# Nanobody mutations at the interface with a DUF5753 protein

The target is a DUF5753 domain-containing protein from Streptomyces.

Target sequence: MAAENGAGTPGSVIREWQSVLAEPSGVIDPALARAAHANPRLSSLFPLISHGSLQFSRCTRPPWSRDVPSLFRRHDGRFSVIRLLETGESGHRYVGVADTAPEAVALLSAALPEDWGPAIEGAADEL

Starting nanobody, numbered sequentially: QVQLVESGGGLVQPGRSLRLSCAASGYTFPFPIMAWYRQAPGKQRELVASIILDDDIYYADSVKGRFTISRDNGKNTVYLQMNSLKPEDTAVYYCNVGDYDYWGQGTQVTVSS

Here is the predicted structure of the unmutated complex.
């Protein structure tokens, strides 16, 4: 049975977060993964690990929605919040940089439209 | 479709240096993320270094302090400067760019006495 958590979070999202939190290679900073998972908005999105970044999709199957900014731990220990696609907003891919994982998560969460809810089962064209 | 051409590999003795290049061509530029991976025989492909935009850089612990990633957006090229090479660095090195699930042929790096 797919368990919905909160406002309809699919079980596949919950399971994928378990995989990310247990990720064995250490490519994603565990503190970053935990901070993102603790955030209710991000934990309801489908997480992806790509090229050293923690990315998020509003759907659970490819093609992914690429409209959520990503989280990246820099080699200097700070965290970047970066858009994967150009938007019309300020014309900049760079949302910000934070000294801690929780601060980076807060920057990302604040950048999400208020009307975006949990990820849906399906692909980006079903959104 | 994106086309990736890796170069700069070779056979070198331990302690020496190599510089890898990856020229990217395709429909959309510049890529937000460019990365180097490596795959040793019998092992899974592993991320070595990535660069997001111009200065957000990741390095695997095994290469920190020895390898440097950089990019030239005017040439759509990503580089990996590999110093103090060890036998454990022996692998085929691949670049990958952005969100595309496409891999080139790679370039062989062999570190052996």
């Amino acid at each position: 049975m797919a368990a919905e958590n909160g406002a309809g979070t699919p079980g596949s999202v919950i399971r994928e977060w378990q995989s990310v939190l247990a990720e064995p290679s250490g490519v994603i900073d565990p503190a970053l993964a935990r901070a993102a998972h603790a955030n209710p908005r991000l934990s309801s999105l489908f997480p992806l690990i790509s090229h050293g970044s923690l990315q998020f999709s509003r759907c659970t199957r490819p093609p992914w929605s690429r409209d959520v900014p990503s989280l990246f731990r820099r080699h200097d220990g700070r965290f970047s919040v970066i858009r994967l696609l150009e938007t019309g907003e300020s014309g900049h891919r760079y949302v910000g940089v934070a000294d801690t994982a929780p601060e980076a998560v807060a920057l990302l969460s604040a950048a999400l439209p208020e009307d975006w809810g949990p990820a849906i089962e399906g692909a980006a064209d079903e959104l | 479709q994106v086309q990736l051409v890796e170069s700069g590999g070779g056979l070198v003795q331990p302690g020496r240096s190599l510089r890898l290049s990856c020229a990217a061509s395709g429909y959309t530029f510049p890529f937000p993320i460019m990365a180097w991976y490596r795959q040793a025989p019998g092992k899974q492909r592993e991320l070595v270094a990535s660069i997001i935009l111009d200065d957000d850089i990741y390095y695997a612990d095994s290469v920190k302090g020895r390898f440097t990633i950089s990019r030239d957006n005017g040439k759509n090229t990503v580089y990996l400067q590999m110093n103090s090479l060890k036998p454990e660095d022996t692998a085929v090195y691949y670049c990958n760019v952005g969100d595309y699930d496409y891999w080139g042929q790679g370039t062989q790096v062999t570190v052996s006495s």

All structures and mutation effects here are inferred from computational predictions rather than measured.

## The CDR3 contacts

The first mutant carries D99N. Assuming the binder acquires this mutation, the complex is predicted to be less stable. Binder D99, in CDR3, forms a salt bridge with target R66, whereas the mutant has no reliable pose. Asparagine is similar in size but neutral, which suggests that the charge matters. D99 stays.

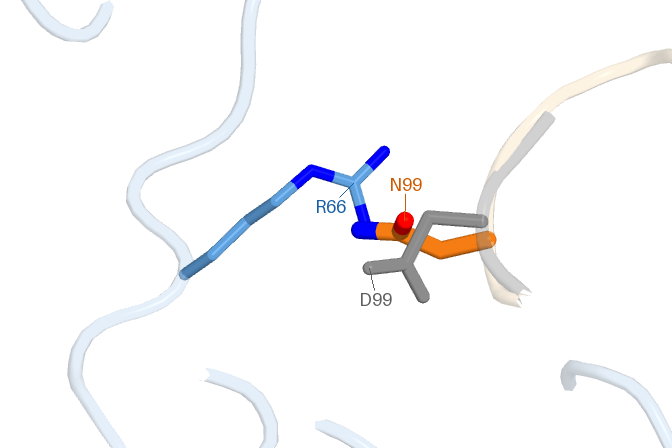
D99N overlaid on the earlier pose near target R66, with the old side chain gray, the new one orange and the target blue. Here and below, any dashes link polar atoms that lie close in one sampled model; the text counts only contacts that most of the models share.

The D54E/G98S mutant is expected to bind more strongly than the starting design, and both mutations are kept. Binder position 54 makes no lasting contact before or after. Binder G98 has a backbone hydrogen bond to target H51, while serine only grazes target S50, H51 and R66. These contacts do not explain the gain.

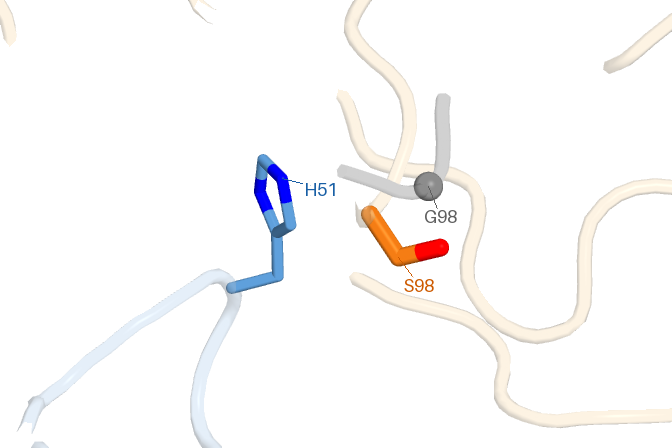
G98S beside target H51.

## CDR2 and the surface around target F72

Judged against the best design so far, the L53G/Y58E mutant's predicted hold is far looser, and it is set aside. Binder L53 lies against target I82, R93 and Y94, and binder Y58 against target V27 and F72. The mutant cannot be placed with confidence, plausibly because glycine and glutamate offer too little nonpolar surface.

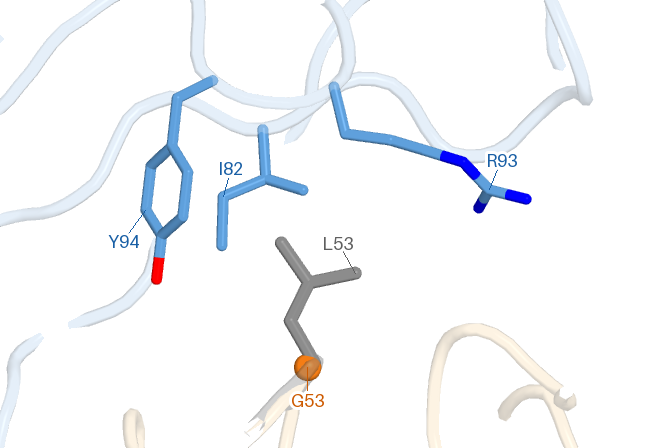
L53G overlaid on the earlier pose, with target I82, R93 and Y94.

With P32L and Y58E, predicted binding deteriorates sharply, and neither is kept. Binder P32 in CDR1 rests on target R93, and binder Y58 on target V27 and F72, but no dependable pose remains after mutation. Y58E, shared with the previous mutant, is a suspect, though neither pair isolates it.

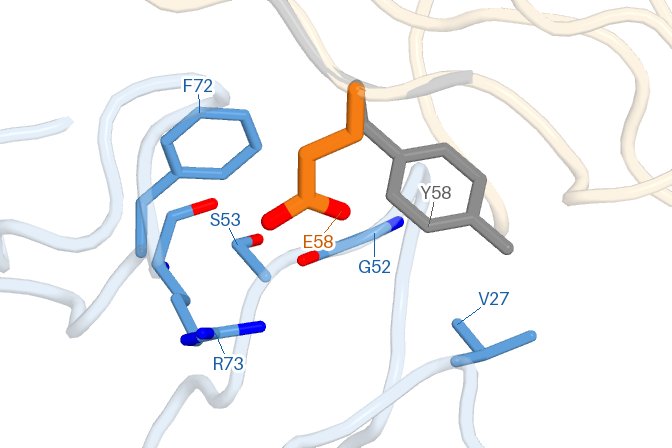
Y58E overlaid on the earlier pose, near target V27 and F72.

Due to I52F, the modelled interaction is reinforced, and the mutation is carried forward. Both side chains touch target F72 and I82. The partners are unchanged, so the larger, flat ring probably fits this hydrophobic patch more fully.

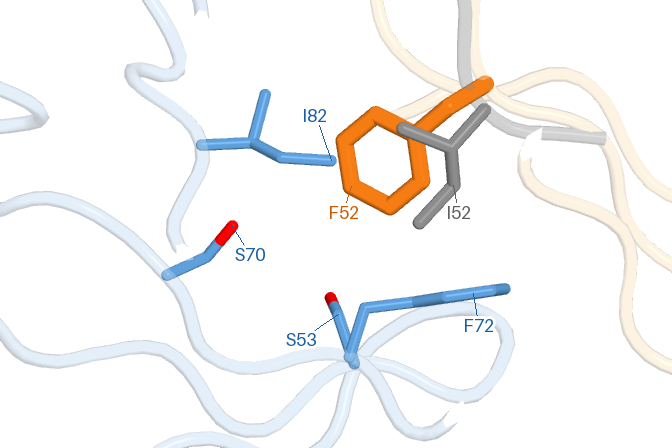
I52F beside target F72 and I82.

Assuming the binder acquires D56F and S98Y, the complex is predicted to be more stable, and this becomes the best design so far. Binder D56 has a salt bridge to target R74, hydrogen bonds to S80 and Y94, and packing against F72, I82 and Y94; phenylalanine merely brushes F72. Conversely, binder S98 hardly reaches target H51, while tyrosine spreads across H51, Q55, R66 and L84.

Elsewhere, binder I33 gains target L84, and binder F52 gains target R93 and Y94. Binder S50 and Y58 lose packing against target H51 and F72, respectively, and binder I57 loses a backbone hydrogen bond to target H75. The tyrosine's reach may outweigh the losses, but the two mutations' effects cannot be separated.

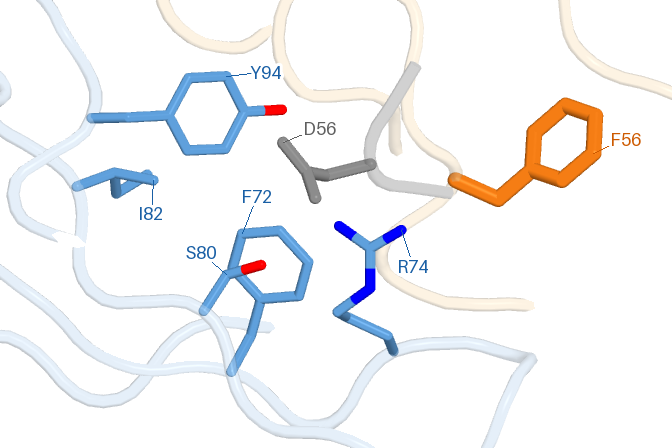
D56F among target F72, R74, S80, I82 and Y94.

## Around target H51 and R66

The Y98G/D99N mutant is expected to bind far more weakly than the best design so far, and it is dropped. It removes both the ring that covers target H51, Q55, R66 and L84 and the charge that pairs with R66. No convincing pose emerges, possibly because CDR3 loses two neighboring anchors.

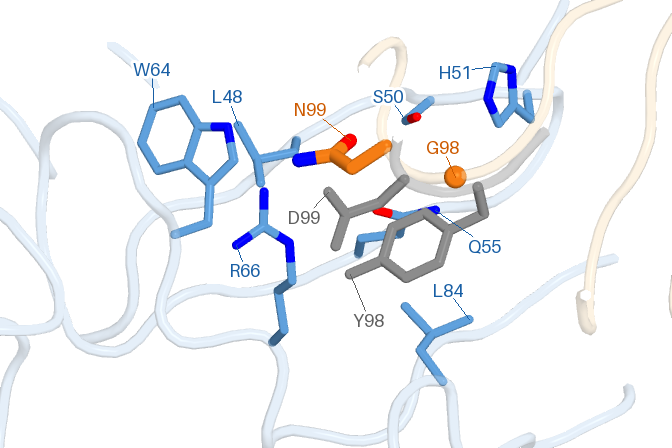
Y98G and D99N overlaid on the earlier pose, near target H51, Q55, R66 and L84.

Judged against the best design so far, the S50K/D99G mutant's computed hold is much looser, so neither mutation stays. Binder S50 hydrogen-bonds to the backbone of target H51, and binder D99 pairs with target R66; the mutant's placement is uncertain. Glycine cannot form the salt bridge, and a long lysine may crowd H51.

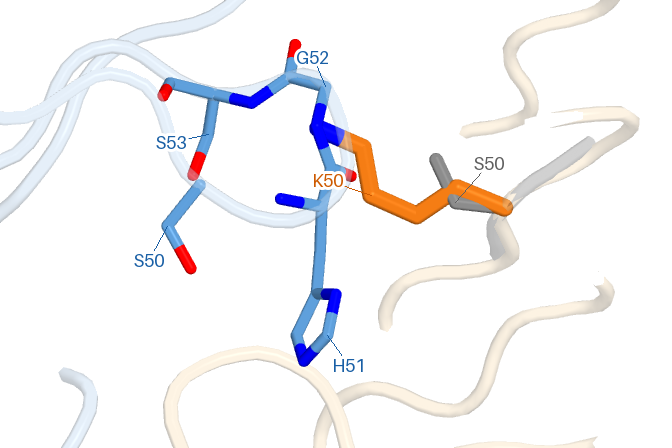
Binder S50K overlaid on the earlier pose, with target S50, H51, G52 and S53.

## The aromatic side chains of CDR2

With F52L, predicted binding deteriorates, and phenylalanine is retained. Leucine still touches target F72 and I82 but no longer reaches R93 and Y94, although binder S50 regains packing against target H51. As with isoleucine, a smaller aliphatic group seems to fill this site less well.

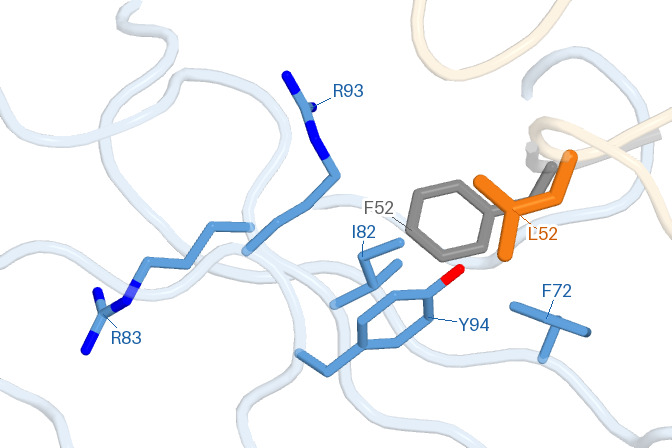
F52L with target F72, I82, R93 and Y94.

Due to Y58G, the modelled interaction is severely undermined, so tyrosine stays. Binder Y58 leans on target V27, and without its side chain no trustworthy pose is found. The effect is larger than that contact suggests, so the ring may also support CDR2, or glycine may loosen the backbone.

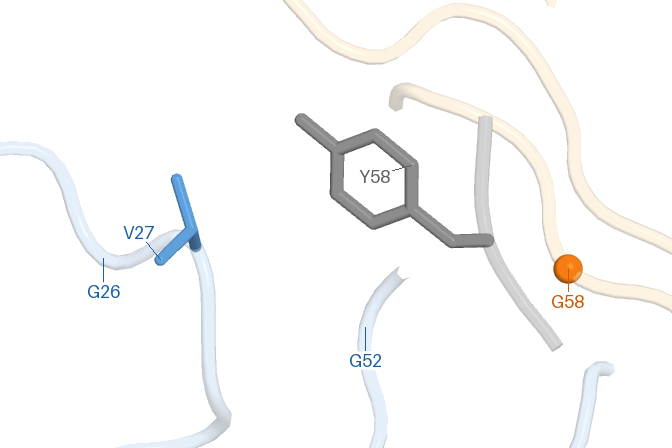
Y58G near target G26, V27 and G52.

## Salt bridges and neighboring packing

Assuming the binder acquires D55F and D99Y, the complex is predicted to be far less stable, and both aspartates are retained. Binder D55 has a salt bridge to target R74 and a hydrogen bond to Y94, whereas phenylalanine only skims target H75. Binder Y99 touches target R66 and L84 and hydrogen-bonds to the L84 backbone, but lacks the salt bridge. The pose shifts, parting binder Y37 from target H51 and binder F52 from target R93. Aromatic bulk appears a poor substitute for the two charges.

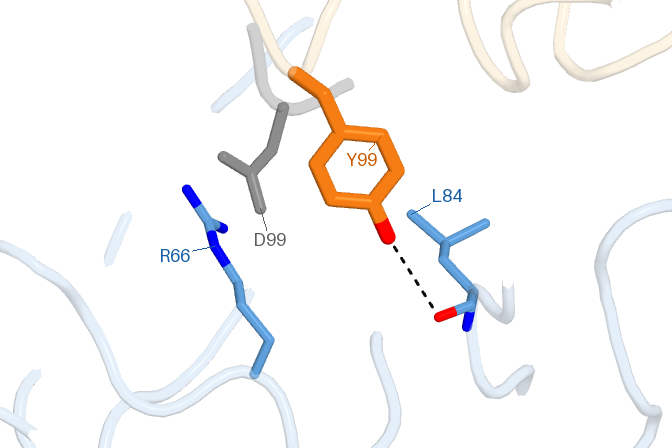
D99Y beside target R66 and L84.

The A35G mutant is expected to bind much more weakly, and it is discarded. Either residue makes only glancing contact with target H51. However, the hydrogen bond from binder Y37 moves to the H51 backbone, binder F52 loses target Y94, and binder I57 loses target G52, while binder S50 and F56 gain some packing. The alanine methyl group may help position its neighbors.

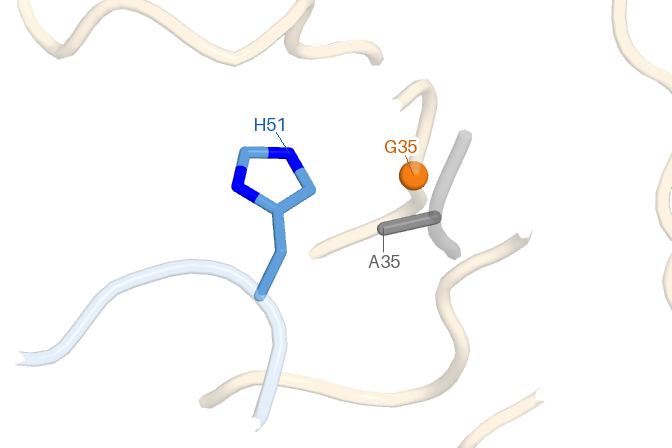
A35G beside target H51.

Judged against the best design so far, the D55V/Y58V mutant's predicted hold is far looser, and it is not kept. Valine cannot reproduce the polar bonds from binder D55 to target R74 and Y94, and may be too short to replace binder Y58 against target V27. The mutant has no well-defined pose.

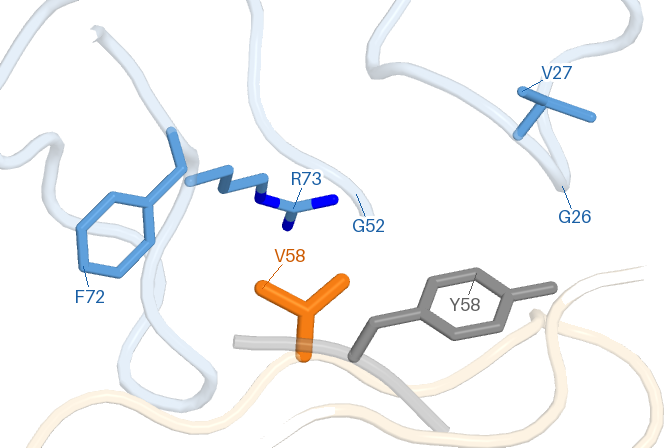
Y58V near target G26, V27 and F72.

## CDR1 and target L84

With I33A and Y98L, computed binding falls steeply, and both are rejected. Binder I33 and Y98 each contact target H51 and L84, with the tyrosine also reaching Q55 and R66. The mutant cannot be placed reliably, perhaps because shrinking both side chains hollows out a shared surface.

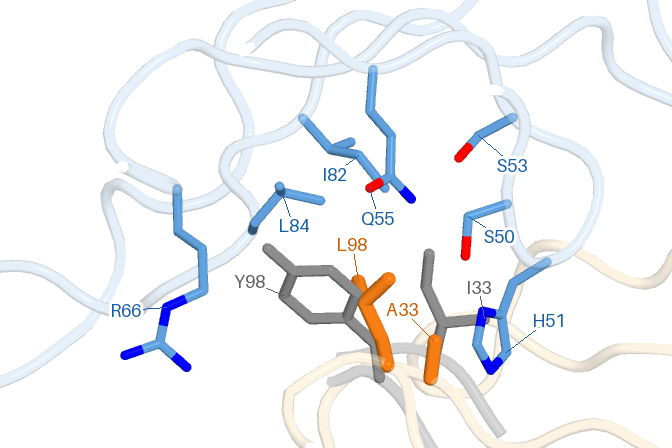
I33A and Y98L near target H51, Q55, R66 and L84.

Due to P32Y, the predicted interaction is greatly weakened, so proline stays. Proline sits against target L84 and R93, while tyrosine meets target G91 and H92. Binder F31 and I33 gain backbone hydrogen bonds to H92, but binder I33, F52 and N96 lose packing against target L84, R93 and H51, respectively. The new contacts apparently displace more useful ones.

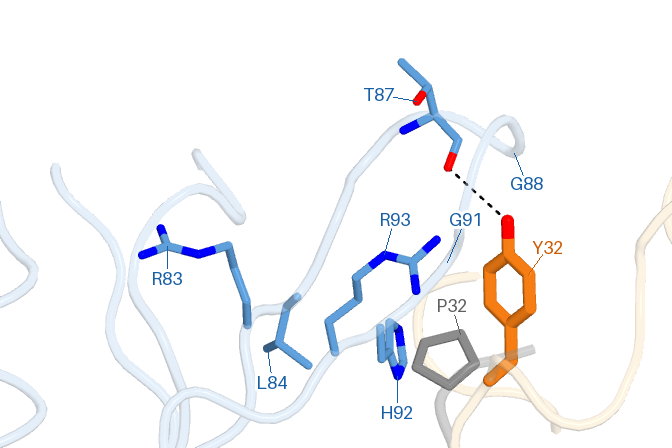
P32Y among target L84, G91, H92 and R93.

## CDR2 against target I82 and Y94

Assuming the binder acquires F52M and D55N, the complex is predicted to be much less stable, and neither is adopted. Flexible methionine replaces the ring against target F72, I82, R93 and Y94, and asparagine removes the charge facing target R74. Either change could explain why no clear pose results.

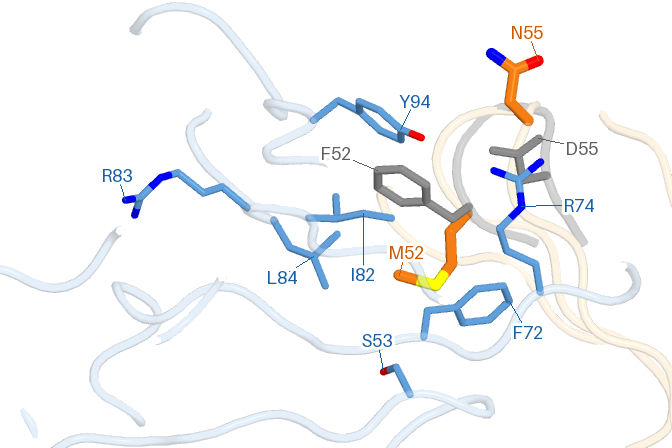
F52M and D55N near target F72, R74, I82 and Y94.

The F52Y/I57K mutant is expected to bind far more weakly, and it is set aside. Tyrosine adds a hydroxyl to the ring that meets target F72 and I82, and lysine replaces an isoleucine lying against target G52 and F72. The resulting pose is uncertain, possibly reflecting the cost of burying polar groups.

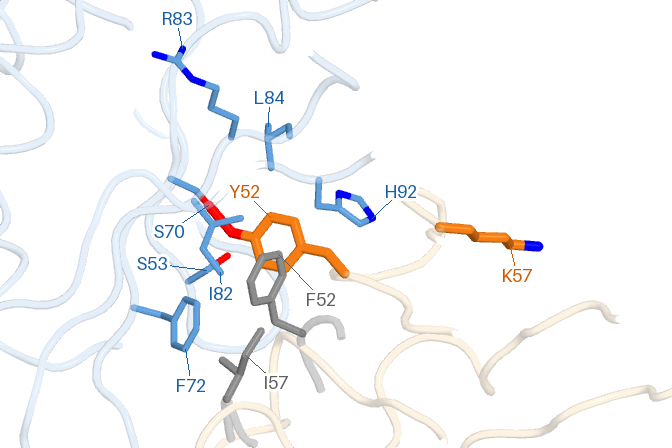
F52Y and I57K near target F72 and I82.

## What the target favors

The best design overall carries I52F, D54E, D56F and G98Y. It is predicted to bind far better than the start, with moderate confidence in its modelled interface.

Final sequence: QVQLVESGGGLVQPGRSLRLSCAASGYTFPFPIMAWYRQAPGKQRELVASIFLEDFIYYADSVKGRFTISRDNGKNTVYLQMNSLKPEDTAVYYCNVYDYDYWGQGTQVTVSS

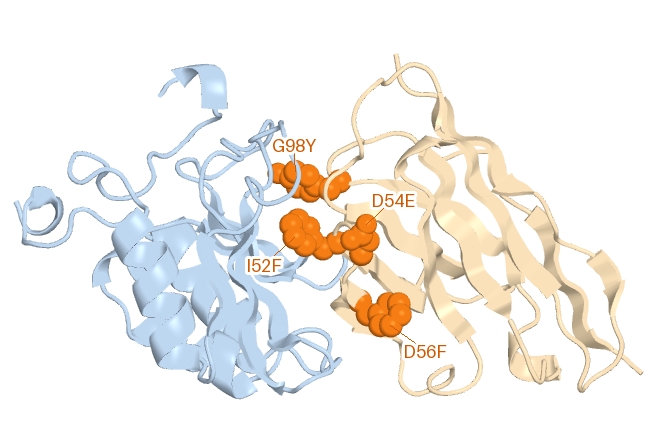
The final complex, with the target pale blue, the binder pale orange and side chains that differ from the start as orange spheres.

The predictions favor a binder that surrounds target H51 with packing from I33 and L47, hydrogen bonds from Y37, S50 and N96, and probably a broad aromatic residue at 98. In CDR2, they favor phenylalanine at 52 against target F72 and I82, tyrosine at 58 against target V27 and, less certainly, nonpolar residues at 53 and 57. Aspartate is preferred at binder 99, opposite target R66, and probably at 55, opposite target R74, although the evidence for 55 comes only from double mutants.

The changes to avoid are neutralizing those aspartates, shrinking the aromatic residues at 52, 58 and 98, and placing charges against the hydrophobic patch. The predictions also favor keeping binder P32 and A35, small residues whose replacement disturbs contacts well beyond their own.